The target was the phage tail assembly chaperone protein from Rhodobacterales.

Target sequence: MKFDISHEGRTTLSTTREDAVALGYPEQAIADAERGVRKEAVKAECRRRIYSAASAETQMNMATAGAVISAKETNARTEDEASILSGLDDAIGWVAQMRSRVTELADDATLDIHDDANWPPLPDRARDVVAKF

Starting binder sequence: DELIKEIKEVAKEIAEKYPKAKVPVIKLVYAVFFLGAEEEVEEKLEKLKKDPDVSDEAKKLIEKLMKLVKKYVKEINQ

Computed backbone of the complex, before any changes:
């Protein structure tokens, strides 16, 4: 792992833990720099997984559908439209769970962020709605 | 989540006070929840606030929504 590190006005770019130790950086500064690199990798993997489930275009189409359906009186909605709103709520919850997982994975370097088991699964109702757009 | 609920409630109030913006505001709320698109949402809400048809009451609600959106995006990115 390579990282940038700054401490007390000193900056070293693209270094390793070994070199940062040899350069005299304190352990806390090194651990913080390593955690920052891991957190950015976890954020990128979270984003990749969200967009793999639904492209940015699909997500915006879902947002438009949600807005159009939500603008109707409840009694004017079809069963399909009500089902879409239910799946959209599940998708919102799933995205929130995905983003919450970022902090947990960033804080535990023993976990493989590329392992599907470390991420919440997309709920079936959300998956069904995503497939419509 | 209490913040998601509060954002939904404020968006509903805006839609009631400023019906012309109902669809655009609800769409922006979904965009925040799905994409975390804070910059685009803030830009669009600022434009809505400047609409001469917007009452002072609706402007205050839009400002409140902007603050809640910023808080939400900060919490999910911390």
């Amino acid at each position: 792992m390579k990282f940038d590190i700054s401490h007390e006005g000193r900056t070293t770019l693209s270094t390793t833990r070994e070199d940062a130790v040899a350069l005299g950086y304190p352990e806390q500064a090194i651990a913080d720099a390593e955690r920052g690199v891991r957190k950015e990798a976890v954020k990128a993997e979270c984003r990749r997984r969200i967009y793999s489930a639904a492209s940015a275009e699909t997500q915006m189409n879902m947002a438009t559908a949600g807005a159009v359906i939500s603008a109707k009186e409840t009694n004017a909605r079809t069963e399909d439209e009500a089902s879409i709103l239910s799946g959209l709520d599940d998708a919102i919850g799933w995205v929130a769970q995905m983003r919450s997982r970022v902090t947990e994975l960033a804080d535990d370097a023993t976990l493989d962020i590329h392992d599907d088991a470390n991420w919440p699964p997309l709920p079936d109702r959300a998956r069904d709605v995503v497939a419509k757009f | 989540d209490e913040l998601i609920k509060e954002i939904k409630e404020v968006a509903k109030e805006i839609a009631e006070k400023y019906p012309k913006a109902k669809v655009p505001v609800i769409k922006l709320v979904y965009a925040v929840f799905f994409l975390g698109a804070e910059e685009e949402v803030e830009e669009k809400l600022e434009k809505l606030k400047k609409d001469p048809d917007v009452s002072d009451e609706a402007k205050k609600l839009i400002e409140k929504l902007m603050k809640l959106v910023k808080k939400y995006v900060k919490e999910i990115n911390q």

All structures and outcomes here were computed, not measured, with each effect judged by comparing predicted interfaces.

The first candidate was F34A. In the binder's second helix, F34 lay against the target's M62, A63, A91 and I92, and its backbone hydrogen-bonded to R99. Predicted binding was greatly reduced, and the binder could no longer be placed reliably. Alanine was probably too small to cover this hydrophobic patch.

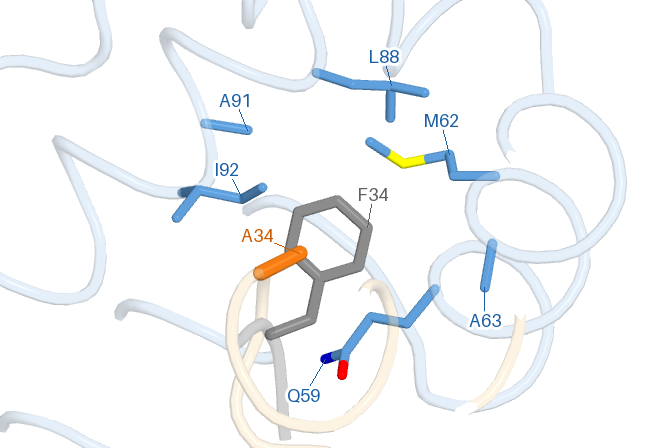
F34A near target M62, A63, A91 and I92, with the old side chain gray, the new one orange and target residues blue. The close-ups each come from a single predicted structure, whose polar contacts are dashed; a bond that most other predictions lack is treated as absent in the text.

I76G removed a side chain in the binder's fourth helix that rested on target R99. This candidate ranked far worse. Glycine kept no lasting contact with the target, and its flexibility may also have frayed the end of the helix.

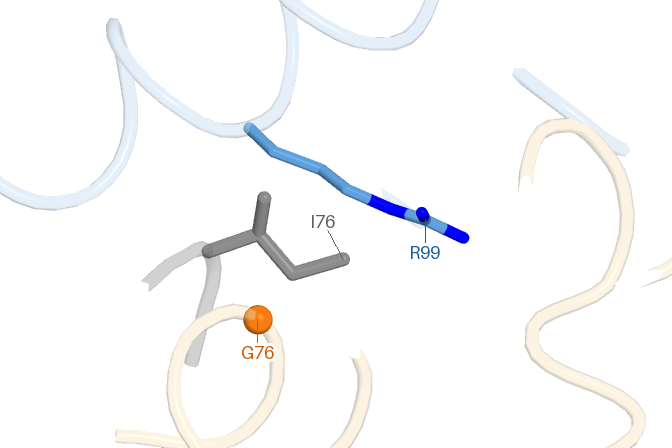
I76G beside target R99.

K27T and Y30K came together in the second helix. K27 had touched target A63 and T64, hydrogen-bonding to the latter, while Y30 had covered A63, G66, L88 and I92. The pair was predicted to be very damaging and gave no trustworthy complex. Burying a charge in place of the ring was a plausible cause, but so was losing lysine's reach at 27.

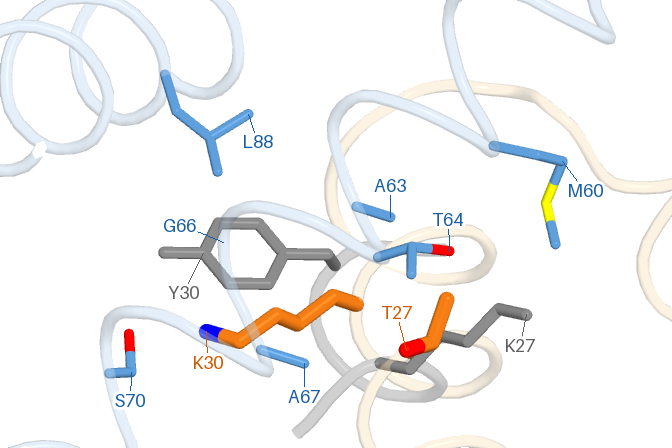
K27T and Y30K with target A63, T64, G66 and L88.

Another candidate combined Y30M, at that same ring, with V32I, where the valine only grazed target R99. It ranked far below the parent sequence, and its docking was uncertain. A flexible methionine may have been a poor substitute for a broad aromatic face, though V32I could have contributed.

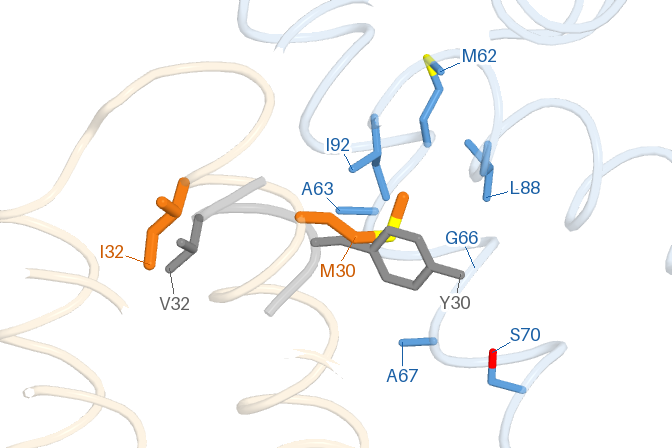
Y30M and V32I with target A63, G66, L88 and I92.

F34T and I76V shortened the binder side chains on the target's M62/I92 patch and on R99, respectively. Predicted binding fell sharply, with no dependable arrangement of the two chains. Either smaller residue could have left a gap, and threonine also brought a hydroxyl to a greasy site.

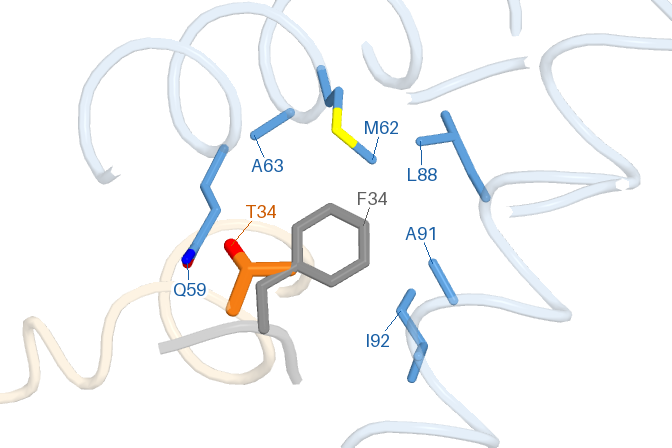
F34T facing target M62, A63, A91 and I92.

F33V changed a second-helix residue that leaned on target I92 and hydrogen-bonded through its backbone to R99. The replacement was predicted to be highly damaging. No convincing complex emerged, perhaps because valine is short and, being branched near the backbone, poorly suited to helices.

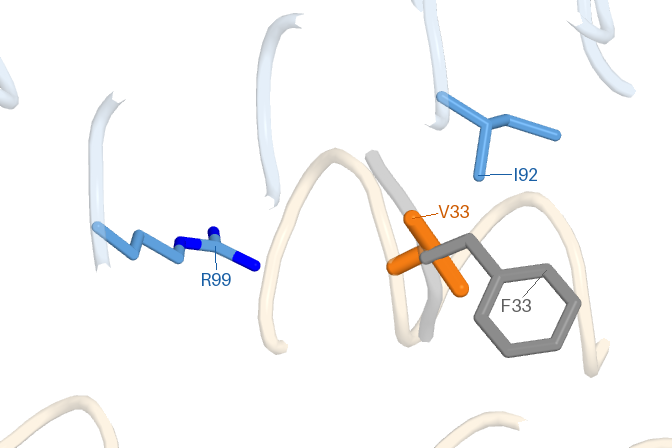
F33V near target I92 and R99.

Next, F33M replaced that ring on target I92, while L35Y replaced a leucine touching target Y51, Q59 and M60. The candidate ranked much worse, and its position on the target was unresolved. That fitted a need for a ring at 33, although the bulkier tyrosine could also have been responsible.

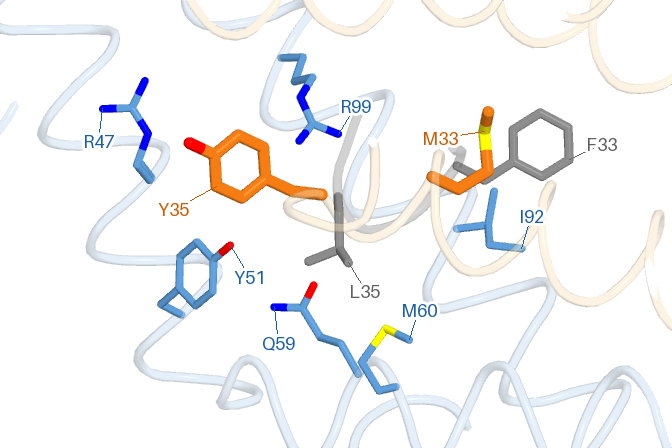
F33M and L35Y with target Y51, Q59, M60, I92 and R99.

K22M and Y72N were made together. In the binder's second helix, K22 had rested on target A71 and hydrogen-bonded to its backbone, while Y72 in the fourth helix had scarcely reached target R99. The pair ranked far worse and gave no reliable complex. Methionine presumably could not supply lysine's hydrogen bond, and losing the tyrosine may have loosened the binder's fold, but this candidate did not separate the two effects.

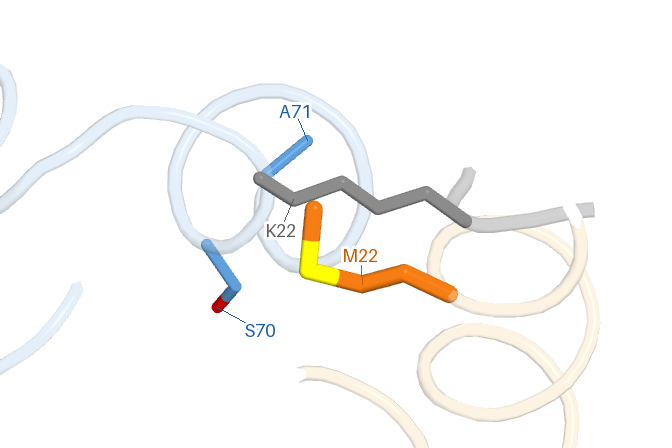
K22M beside target S70 and A71.

L35Y, at the leucine on target Y51, Q59 and M60, was then paired with I4K, at a first-helix position that brushed target I92. Predicted binding was strongly reduced. K4 still only skimmed I92, Y35 touched just Q59, and the binder's F34 lost contact with target A91. Tyrosine may have nudged its neighbor, or lysine may have disturbed the binder's own packing.

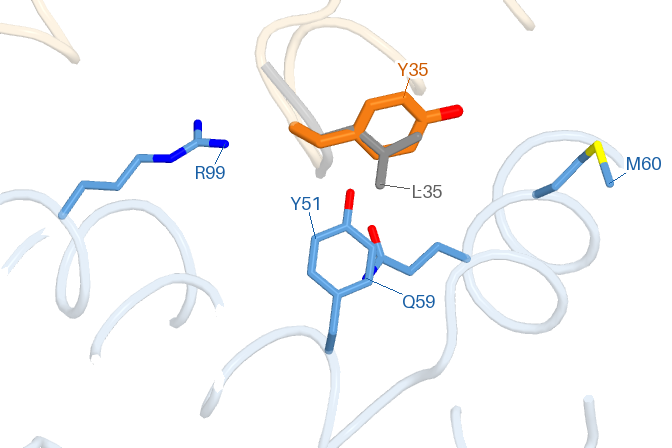
L35Y beside target Y51, Q59 and M60.

F34M changed the ring on the hydrophobic patch, and N77W changed a tail residue whose backbone hydrogen-bonded to target K43. Together they ranked worse. M34 kept target M62, A63 and the backbone bond to R99 but lost A91 and I92, while W77 kept its bond and settled against K43 and R99. The added tail contacts apparently did not make up for thinner coverage of the patch.

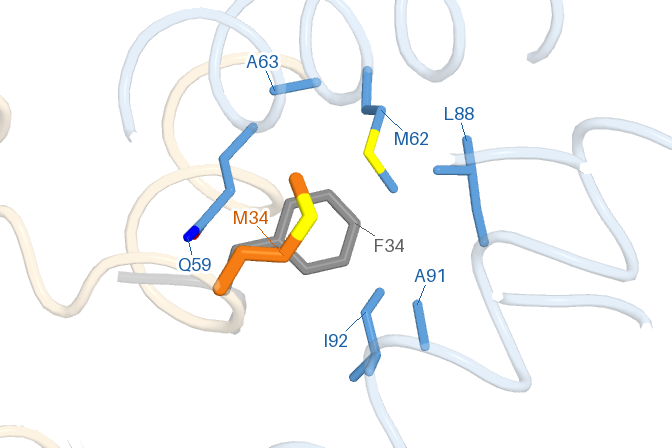
F34M among target M62, A63, A91 and I92.

E13Q removed a negative charge in the first helix, at a position with no persistent target contact. Predicted binding improved, and this became the parent sequence. Q13 did not engage the target either, so the contacts did not explain the gain.

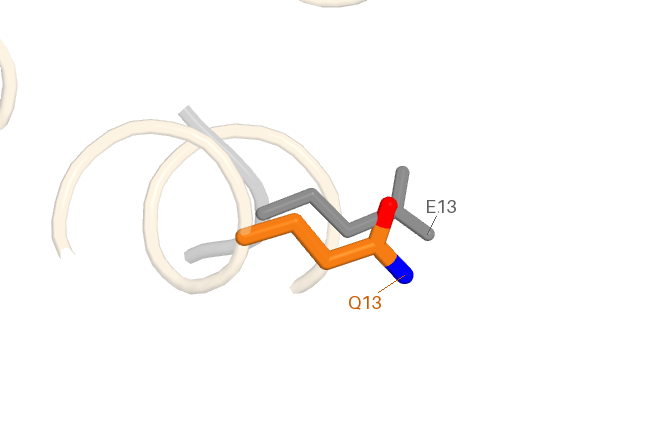
E13Q, with no target residue near enough to be drawn.

A37L enlarged a binder loop residue that had no regular contact with the target. It ranked below the new parent sequence. Leucine found no partner either, leaving the loss unexplained by the interface.

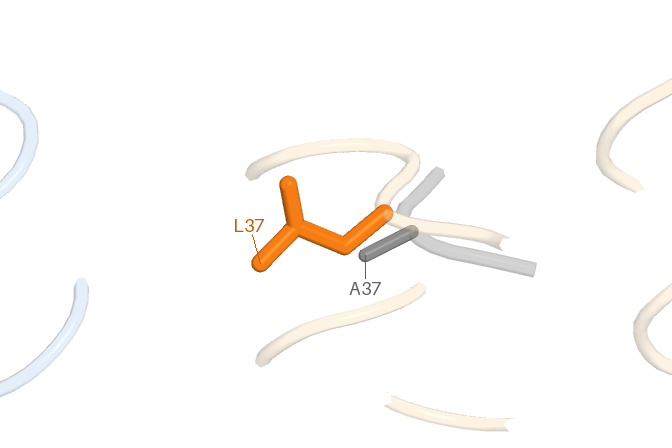
A37L, with no target residue within drawing range.

Y72A removed a fourth-helix ring that only lightly met target R99. The effect was predicted to be severely damaging, and the binder had no reliable placement. With so little direct contact to lose, the tyrosine may have mattered mainly by supporting the binder's fold.

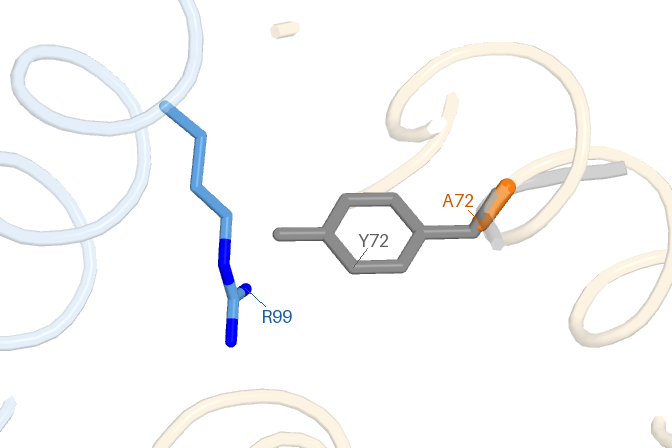
Y72A near target R99, with the variant laid onto the earlier design's pose.

I26K put a charge where the second helix sat against target A67 and S70. This candidate ranked far worse. K26 kept both contacts and reached A71, and binder Y30 gained A67, but binder F33 lost its backbone bond to R99. In this background, partly burying a charge may have cost more than the extra contacts returned.

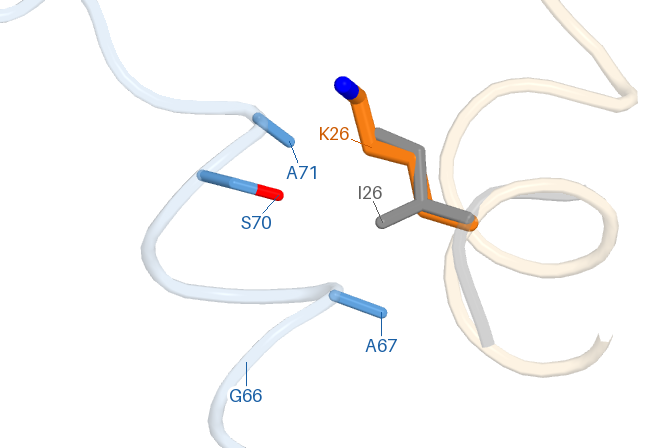
I26K against target A67, S70 and A71.

A31I enlarged a second-helix residue touching target M60, and Q78M changed the binder's terminal residue, whose backbone hydrogen-bonded to target K39. The pair was predicted to be advantageous, and both joined E13Q in the parent sequence. Each position kept its contact, while binder L35 lost M60. Isoleucine may have fitted against that methionine more fully, but neither replacement was tested alone.

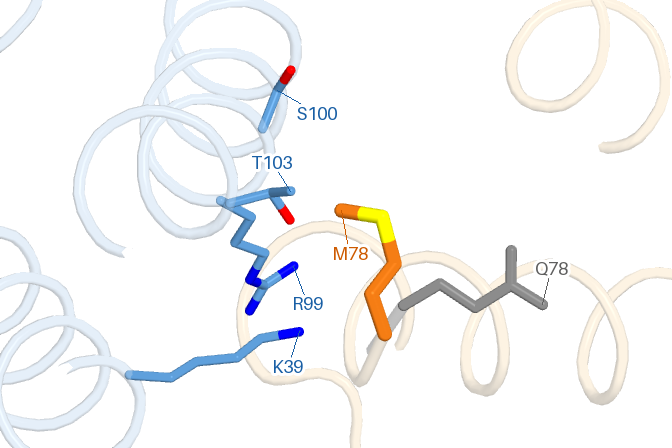
Q78M with target K39, R99, S100 and T103.

F34R replaced the ring that by then touched target Q59, M62, A63, A91 and I92. Predicted binding dropped steeply, and no credible docking remained. Arginine was probably ill-suited to a mostly nonpolar site beside the target's positively charged R99.

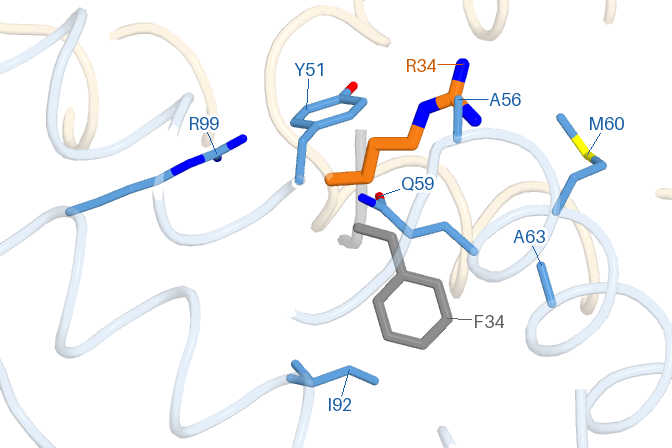
F34R near target Q59, A63, I92 and R99.

I4L altered a first-helix residue that, in this parent sequence, sat against target I92. It ranked much worse. Leucine lost that contact, although binder V23 gained A67 and binder Y72 formed a hydrogen bond to R99. Since leucine and isoleucine are isomers, shape seemed to matter here beyond hydrophobicity.

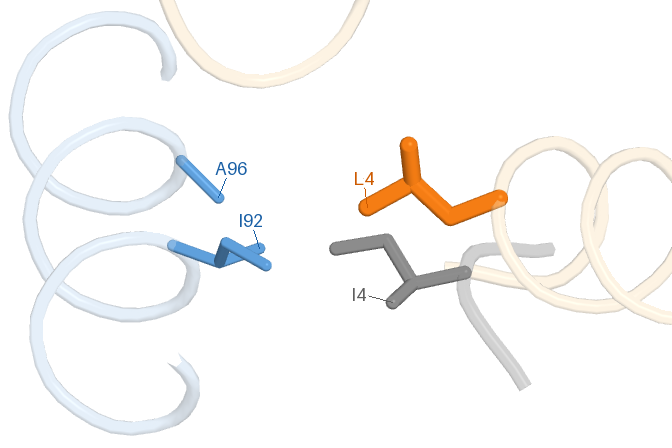
I4L beside target I92 and A96.

I26K, at the contact with target A67 and S70, was tried again with M78N, at the residue whose backbone bonded to target K39. Predicted binding was essentially unchanged, and the parent sequence was retained. As before, K26 added A71 and Y30 added A67, while the N78 backbone bonded to T103 as well as K39. The tail may have offset a cost of lysine, or the newer background with I31 may have accommodated it better.

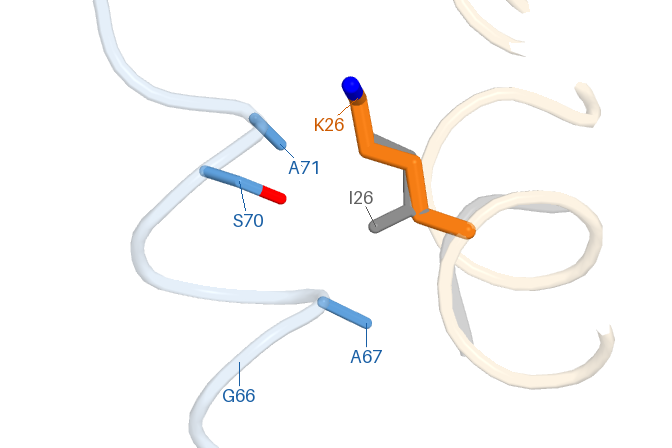
I26K alongside target G66, A67, S70 and A71.

L35I changed a leucine touching target Y51 and Q59, and M78F put a ring on the tail residue bonded to target K39. This candidate ranked better, and both replacements were kept. I35 touched only Q59, while F78 lay against R99 and its backbone bonded to K43. Binder N77 gained hydrogen bonds to K39 and R99, whereas F33 and F34 lost their backbone bonds to R99 and F34 lost Q59. Aromatic rings pack well against arginine, so a rearranged tail was a plausible source of the gain, though its effect could not be separated from that of L35I.

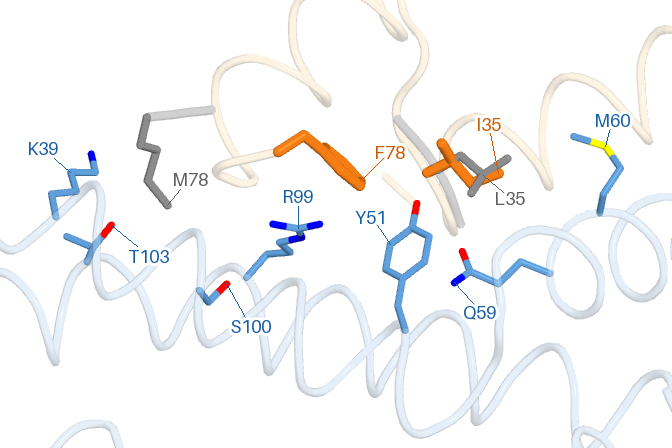
L35I and M78F with target K39, Y51, Q59 and R99.

That candidate was the best overall. Carrying E13Q, A31I, L35I and Q78F relative to the start, it ranked far better than the starting binder and had a confidently predicted interface.

Final binder sequence: DELIKEIKEVAKQIAEKYPKAKVPVIKLVYIVFFIGAEEEVEEKLEKLKKDPDVSDEAKKLIEKLMKLVKKYVKEINF

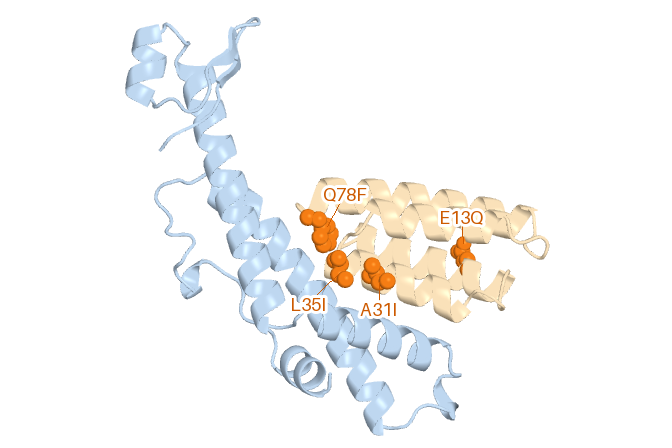
The whole final complex, with the target pale blue, the binder pale orange and side chains that differ from the start as orange spheres.

For this target, the predictions favored a binder helix with aromatic side chains at 30, 33 and 34, covering the nonpolar surface around target M62, A63, L88 and I92. The evidence was clearest for F33 and F34, since Y30 was only changed in pairs. Around them, the preferred design placed isoleucines at 4, 26, 31, 35 and 76, against target I92, A67/S70, M60, Q59 and A96/R99, respectively. It also had a neutral Q13 away from the interface, a polar N77 bonding to target K39, R99 and T103, and an aromatic F78 on R99. Binder K8 kept a salt bridge to D89, and K22 and K27 kept hydrogen bonds to A71 and T64, though none of these lysines was tested alone.

The predictions argued against shrinking the central rings or replacing them with charged residues, stripping the side chains from Y72 or I76, and enlarging A37 to leucine. Lysine at 26 was at best tolerated, and even the seemingly mild I4L carried a large predicted cost.